# Side-chain changes in a minibinder against 6-pyruvoyltetrahydropterin synthase

The target was 6-pyruvoyltetrahydropterin synthase.

Target sequence: MSMSGGTSLNHGPVNNNDQKRVEAARRRVVYVSRAESFSACHRLHSPCLSDDVNKVLFGKCNNPNGHGHNYRVEIILKGEVDPVTGMVMNLTDLKQYMKKAIMDLLDHKNIDKDVPYFQDIVSTAENIAVFIWEQIRKQLPNPDLLYEVKLHETGNNVVFYRGDWSN

Starting binder sequence: SEEYEEVSRRVTALVDGFRRRHPDLVISLYILEEKPSVVVIIIQKGSRPSKLSAFLFSYSKENIDSVVEKVRRAIEEYIERVNQ

Predicted starting complex, target first:
Amino acid sequence: MSMSGGTSLNHGPVNNNDQKRVEAARRRVVYVSRAESFSACHRLHSPCLSDDVNKVLFGKCNNPNGHGHNYRVEIILKGEVDPVTGMVMNLTDLKQYMKKAIMDLLDHKNIDKDVPYFQDIVSTAENIAVFIWEQIRKQLPNPDLLYEVKLHETGNNVVFYRGDWSN
Amino acid sequence: SEEYEEVSRRVTALVDGFRRRHPDLVISLYILEEKPSVVVIIIQKGSRPSKLSAFLFSYSKENIDSVVEKVRRAIEEYIERVNQ
Repeated sequence: MSMSGGTSLNHGPVNNNDQKRVEAARRRVVYVSRAESFSACHRLHSPCLSDDVNKVLFGKCNNPNGHGHNYRVEIILKGEVDPVTGMVMNLTDLKQYMKKAIMDLLDHKNIDKDVPYFQDIVSTAENIAVFIWEQIRKQLPNPDLLYEVKLHETGNNVVFYRGDWSN
Repeated sequence: SEEYEEVSRRVTALVDGFRRRHPDLVISLYILEEKPSVVVIIIQKGSRPSKLSAFLFSYSKENIDSVVEKVRRAIEEYIERVNQ
């Protein structure tokens, strides 16, 4: 413990060199991912398009009875490792945020009928990923940690969203 | 298929030309091979969704020139309407 008023060149003052604190505060940045699975059904249908265009454009996915997927969603955080706890975020807390933002809203739902956001927005995997991004940001105590939402609609169809906008 | 490749090339070039000349339009183009069709969806940026126009044209080896012309005309008519 050194006094800032000291004459020693080997010691910094109290409220020491700001550059040393900035340098000593360097922490490793890691990515942490947590995944959940949910089941939901939907229909790909745009109310802005005629029935003929909807049928041609969406094909089988336009069936008026709908169809379902077993989705897998990954929430990826990017953040500094806390030097005391070793965590970016407590994963038990992240589980609860994901329950409120994703599972409670989408699991075992008809996305088009049960989720108000999708009454006027086509429930494509792209739009579902954007919806999840918005909902999880509302739950996170530090939303800037959110790096990516990754949504697996099928084993072959995957969407990534990182919060980007055009222009 | 040969007709899919030709209609894709010609319609995409046509639509890209309109995109460059009319940056205020959003033009979405879907060219389908199995049910051979061209879908063109046009809206002026900032318009209500009810101002959207959508066009569906079936294509074949025999009608590619006609389909390209129909796409051109559909976009031109939209532009005329929004400029009134």

All structures and binding changes described here were predicted by a computational model, and none was observed experimentally.

## The binder's strands and target L49, V56 and L57

The first mutant changed the binder from L to R at position 32, S to R at 37, I to T at 41 and L to P at 52. Predicted binding was much weaker than for the parent, the best design so far. In the parent, L32 on strand 1 rested against target V56 and I41 on strand 2 against target L49, while S37 and the loop residue L52 only grazed the target. The mutant could not be placed reliably, so its contacts were unknown, but putting charged or polar groups against nonpolar ones was a plausible cost.

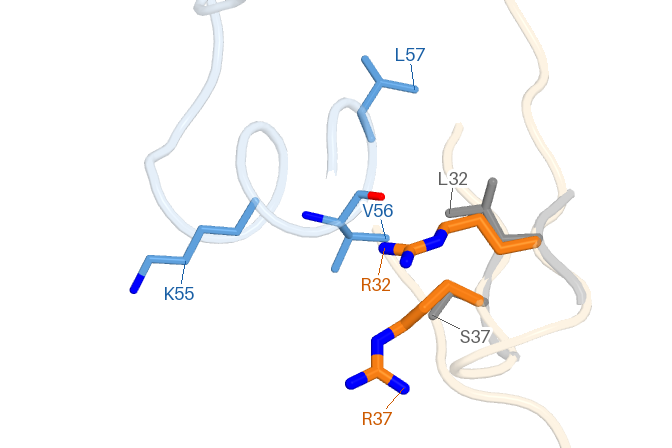
L to R at 32 and S to R at 37, laid onto the parent's pose near target K55, V56 and L57, with old side chains gray, new ones orange and target residues blue. These views use one predicted model apiece and draw its polar contacts as dashes; the description keeps to bonds found in a majority of the models.

With L to H at position 32 and L to V at 56, the binder was less likely to bind, by the model. Both leucines had pressed on target V56, and L56, on strand 3, also met target D52. No dependable pose emerged. Histidine is more polar than leucine and valine is shorter, so either could have loosened the cover over target V56.

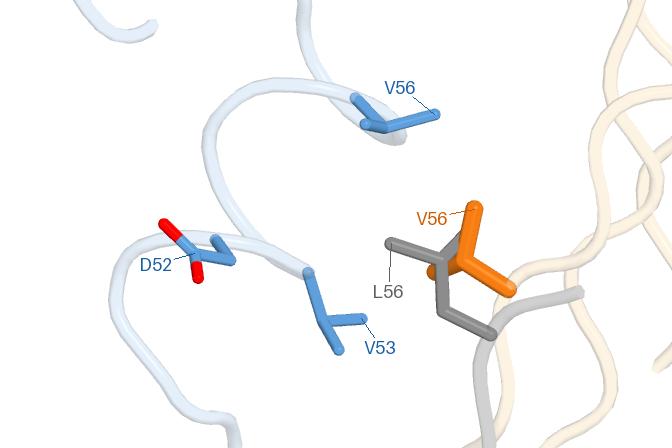
L to V at 56, with target D52, V53 and V56.

The next mutant combined Y to F at position 30, V to I at 39, L to F at 52 and L to H at 56, and was strongly disfavored by the calculation. The parent's Y30, on strand 1, lay against target L57, and its V39, on strand 2, brushed target V53 and V56. The changes at 30 and 39 were chemically mild, whereas histidine brought a polar ring to a packing position. With the pose unresolved, no single change could be blamed.

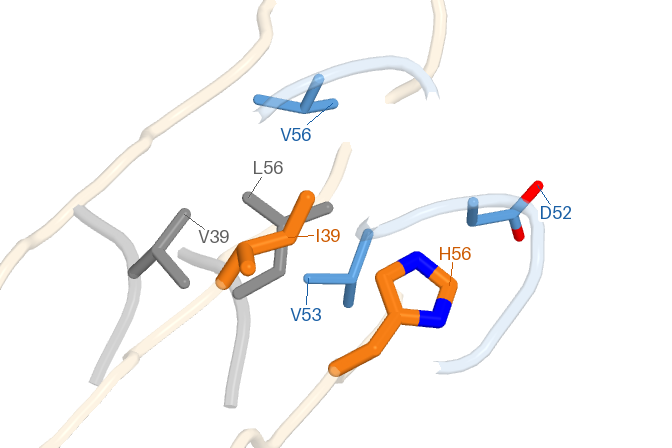
L to H at 56 and V to I at 39, with target D52, V53 and V56.

Changing Y to L at position 30 and I to M at 41 was predicted to destabilize the complex severely. The original residues had covered target L57 and L49, respectively, and the model found no convincing arrangement for their replacements. Both new side chains were hydrophobic, which suggested that shape also mattered: leucine lacks a flat ring, and methionine is more flexible than isoleucine.

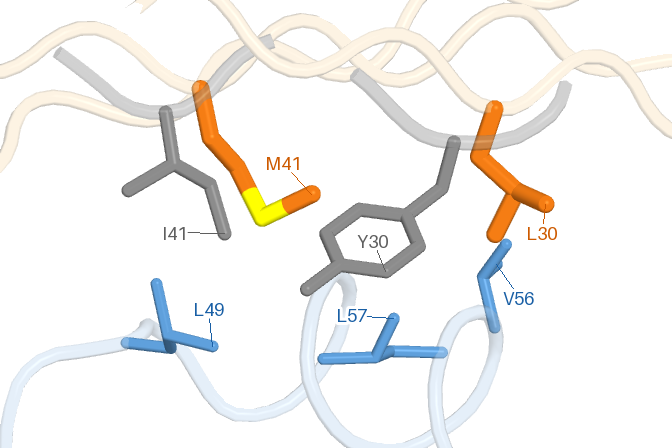
Y to L at 30 and I to M at 41, with target L49, V56 and L57.

A mutant carrying Y to N at position 30, L to I at 32, V to A at 39 and I to F at 41 was predicted to bind far more weakly. Its position on the target was uncertain. Asparagine and alanine offered less nonpolar surface to the target helix bearing V53, V56 and L57, and phenylalanine may have been too bulky where isoleucine had met target L49.

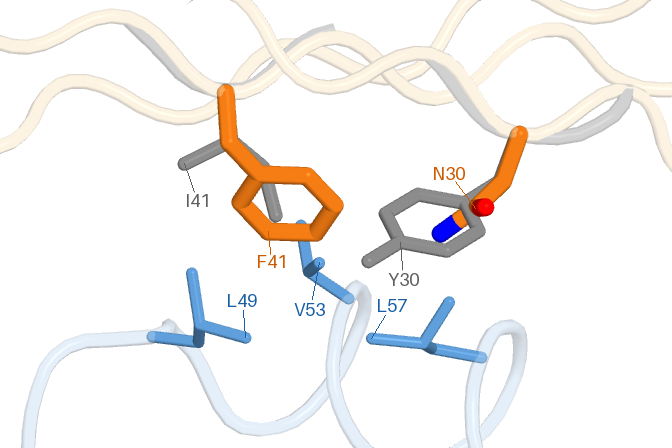
I to F at 41 and Y to N at 30, laid onto the parent's pose near target L49, V53 and L57.

## Strands 2 and 3 and the target helix

V to A at position 39, together with L to K at 56, made binding much less likely in the model. Binder L56 had lain across target D52 and V56. Lysine could in principle pair with that aspartate, but no credible pose supported such a salt bridge. A charge beside target V56 may have been costly, as may shortening a residue at 39 that already scarcely reached the helix.

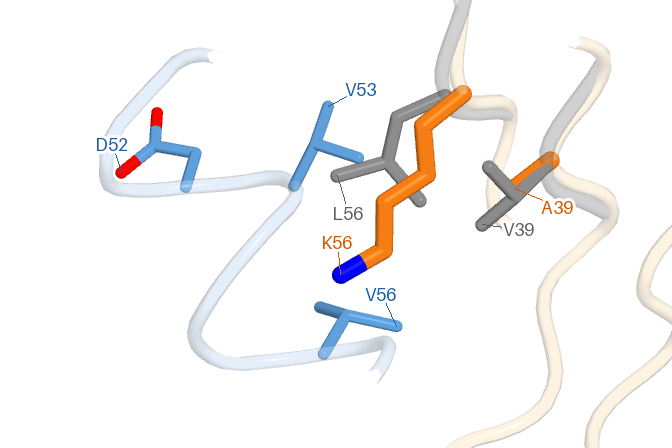
L to K at 56 and V to A at 39, laid onto the parent's pose near target D52, V53 and V56.

The calculation also heavily disfavored L to V at position 32 combined with V to F at 39. This pair shortened a binder side chain that leaned on target V56 and greatly enlarged one that skimmed target V53 and V56. No settled pose resulted. Valine may have left a gap, or the rigid ring may have crowded the helix.

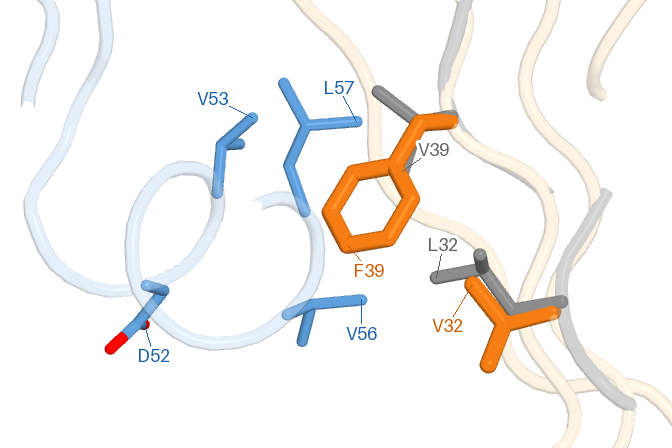
V to F at 39 and L to V at 32, laid onto the parent's pose near target D52, V53, V56 and L57.

Predicted binding fell sharply with Y to M at position 30, I to L at 41, P to I at 49 and L to V at 56. The changes reshaped the binder's contacts with target L57, L49, D52 and V56 all at once, and removed a loop proline that lightly touched target C48. Although every replacement was nonpolar, the mutant had no trustworthy pose, again suggesting that hydrophobicity alone was insufficient.

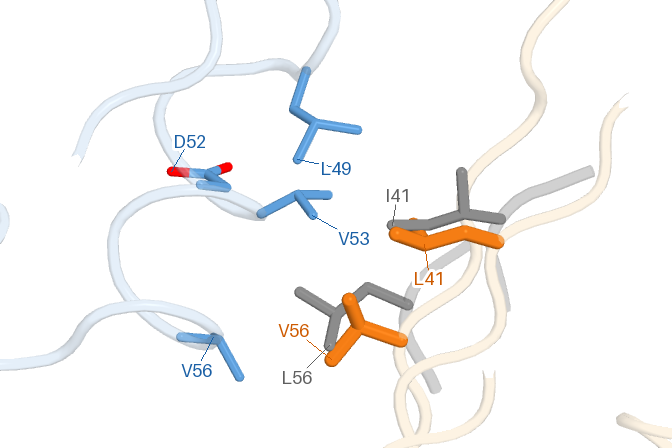
L to V at 56 and I to L at 41, with target L49, D52, V53 and V56.

Another mutant carried Y to F at position 30, S to D at 37, A to M at 54 and L to M at 56. It was far less likely to bind, by the model. Binder S37 had just reached target V56, and A54, on strand 3, had just reached target L49. A new charge or added bulk might have fitted poorly at these margins, but without a firm pose their effects could not be separated from the milder changes at 30 and 56.

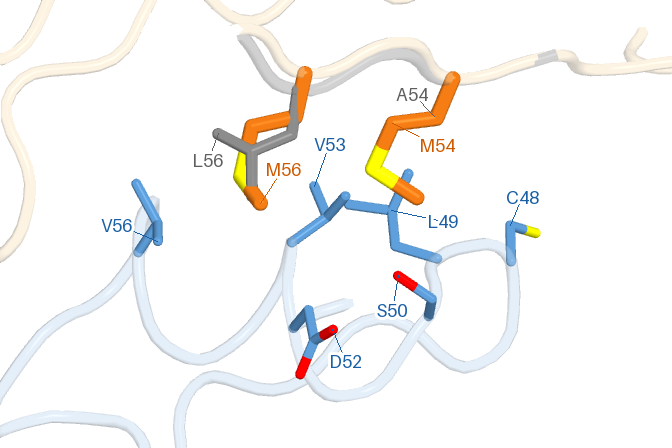
L to M at 56 and A to M at 54, laid onto the parent's pose near target C48, L49, S50, D52, V53 and V56.

## Strand positions facing target V53 and the two leucines

Y to E at position 30 with I to V at 41 was predicted to destabilize the complex greatly. The parent's tyrosine and isoleucine each covered a target leucine, L57 and L49. The mutant's placement remained doubtful, but a carboxylate is a poor partner for leucine, and valine has less reach than isoleucine.

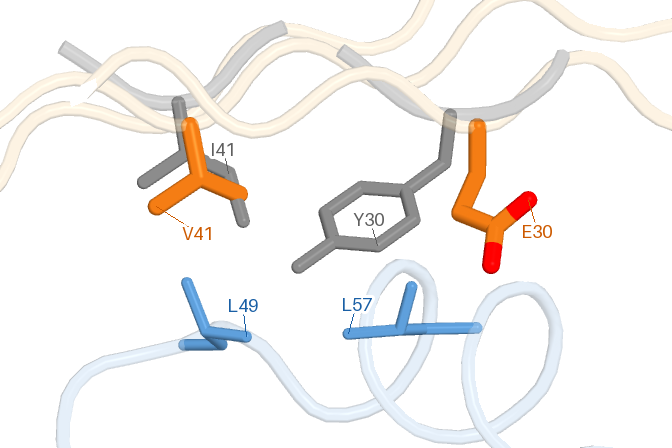
Y to E at 30 and I to V at 41, with target L49 and L57.

Predicted binding was weaker for Y to K at position 30 paired with A to G at 54. The ring against target L57 gave way to a flexible, charged chain, and the methyl group near target L49 was removed. The model could not position this mutant with assurance. Lost packing was one possible cause, and glycine's tendency to loosen a strand was another.

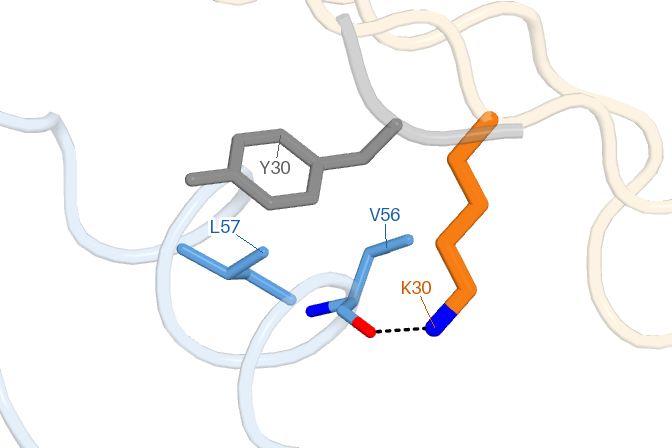
Y to K at 30, with target V56 and L57.

The mutant with V to A at position 7 and L to F at 56 was predicted to bind more tightly and became the new parent. Binder F56 kept leucine's contacts with target D52 and V56 and extended to V53, against which binder A54 now also settled. The broader ring probably covered more of the helix. Position 7, in the binder's first helix, had no lasting target contact before or after, although an indirect contribution could not be excluded.

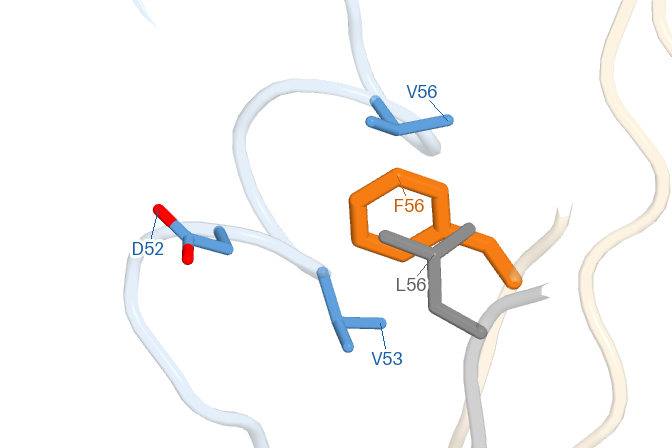
L to F at 56, with target D52, V53 and V56.

On this parent, Y to S at position 30, I to M at 41, P to M at 49 and A to I at 54 were strongly disfavored by the calculation. The parent's Y30, I41, P49 and A54 had rested on target L57, L49, C48 and V53, respectively. No reliable pose survived their replacement. Serine probably left target L57 uncovered, and isoleucine may have overfilled the space that alanine had occupied.

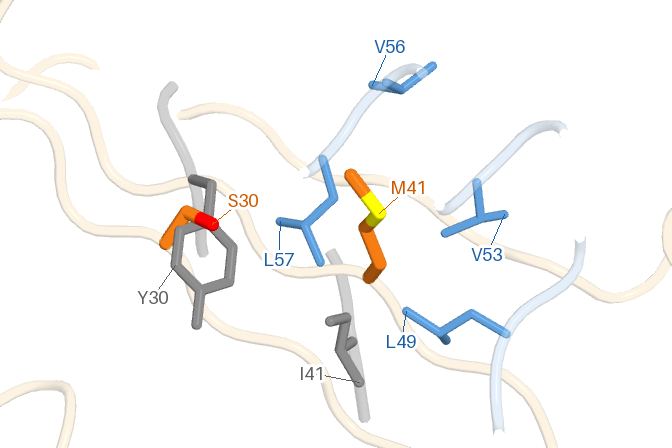
I to M at 41 and Y to S at 30, with target L49, V53, V56 and L57.

## The loop at target C48 and the adjoining strands

L to N at position 52 and V to I at 82 were together predicted to stabilize the complex, and both were carried forward. Binder L52 had made only glancing contact with target C48 and L49, whereas N52 formed a hydrogen bond to the backbone of C48. An amide can engage a loop's polar main chain as leucine cannot, which was the likeliest explanation. Position 82, in the binder's second helix, made no persistent target contact with either residue.

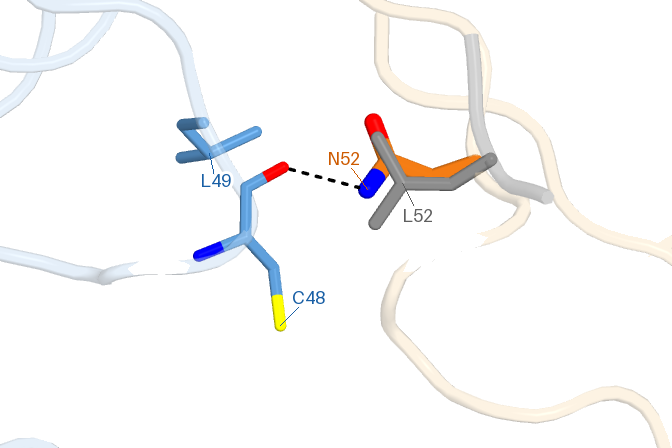
L to N at 52, with target C48 and L49.

The following mutant introduced L to F at position 32, K to T at 35, V to I at 39 and F to L at 56. Predicted binding was stronger, and it replaced the parent. Binder F32 added target L57 to the existing contact with V56, and I39 packed against target V53, V56 and L57, which valine had only brushed. The restored L56 kept target D52 and V56 but, like binder A54, no longer packed on V53. Position 35, in a loop, still had no stable target contact.

Coverage of the helix thus appeared to shift toward positions 32 and 39, though no change was tested alone. Isoleucine at 39 had also been present in a strongly disfavored mutant, so any benefit depended on the accompanying residues.

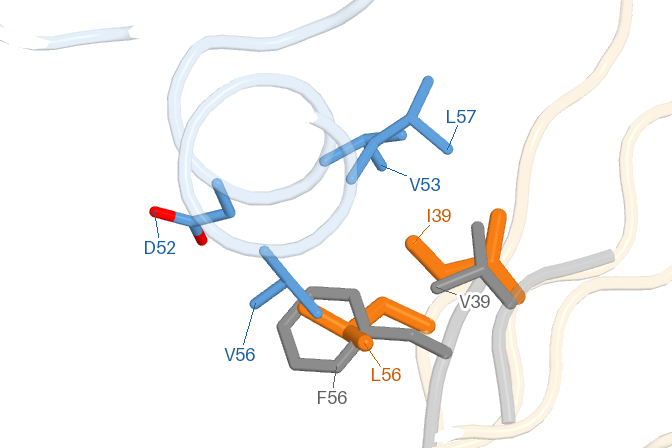
F to L at 56 and V to I at 39, with target D52, V53, V56 and L57.

With N to S at position 52 and S to T at 60, the binder was predicted to bind more weakly. Binder S52 barely reached target C48, and the backbone hydrogen bond was lost. Serine can form such bonds but was probably too short here. Position 60, in a loop, had no consistent target contact in either design.

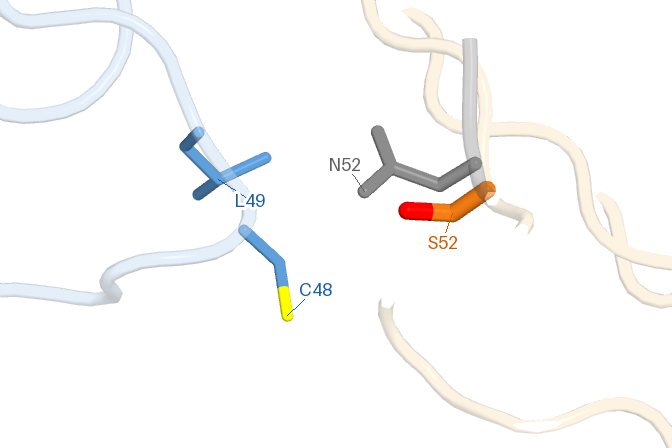
N to S at 52, with target C48 and L49.

F to V at position 32, P to I at 49, A to E at 54 and L to R at 56 left the binder far less likely to bind, by the model. Valine removed the ring spanning target V56 and L57, and isoleucine replaced the proline near target C48. Glutamate and arginine brought charges to positions that had faced target L49 and V56. No clear pose was obtained, so there was no evidence that binder R56 paired with target D52.

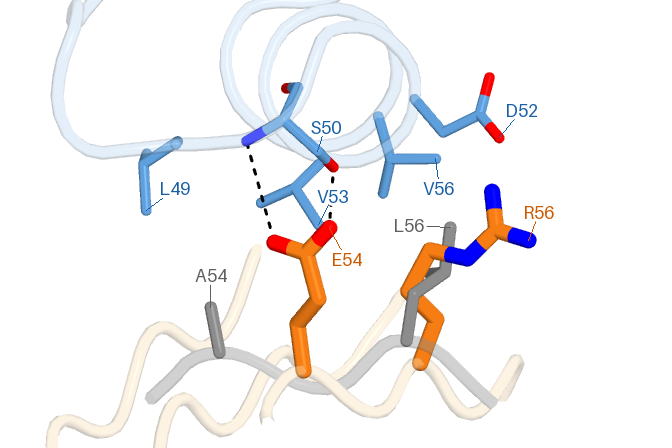
L to R at 56 and A to E at 54, with target L49, S50, D52, V53 and V56.

## The interface as a whole

The best design differed from the start by V to A at position 7, L to F at 32, K to T at 35, V to I at 39, L to N at 52 and V to I at 82. It was predicted to bind far more tightly than the starting binder, and its interface was modelled with confidence.

Final binder sequence: SEEYEEASRRVTALVDGFRRRHPDLVISLYIFEETPSVIVIIIQKGSRPSKNSAFLFSYSKENIDSVVEKVRRAIEEYIERINQ

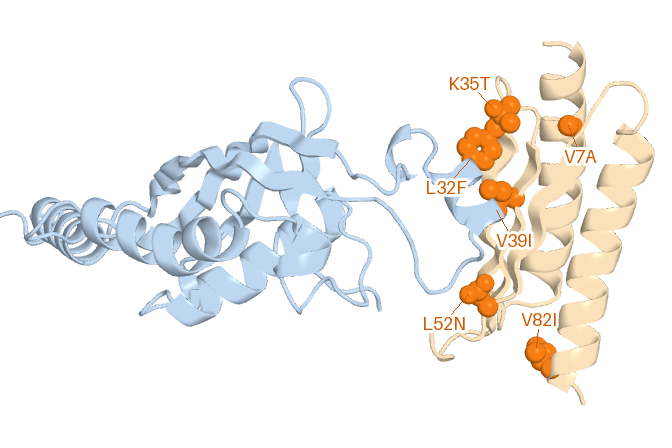
The whole final complex, with the target pale blue, the binder pale orange and the side chains that differ from the start as orange spheres.

The predictions favored close nonpolar cover of target V53, V56 and L57 in the helix and L49 in the adjoining loop. On the binder, this meant aromatic Y30 against target L57, aromatic F32 across V56 and L57, branched I39 against the helix's nonpolar face, and I41 against L49. Position 56 suited leucine or phenylalanine, depending on its neighbours, over target D52 and V56. At position 52 the preferred residue was asparagine, which reached the backbone of target C48.

The calculations argued against charged, polar or shortened side chains at the packing positions, including positive charges at 56 despite the nearby target D52. Every mutant that replaced binder Y30, I41, P49 or A54 was disfavored, even when the replacement was conservative. Because those changes always came with others, the predictions supported keeping these residues without establishing that each was indispensable.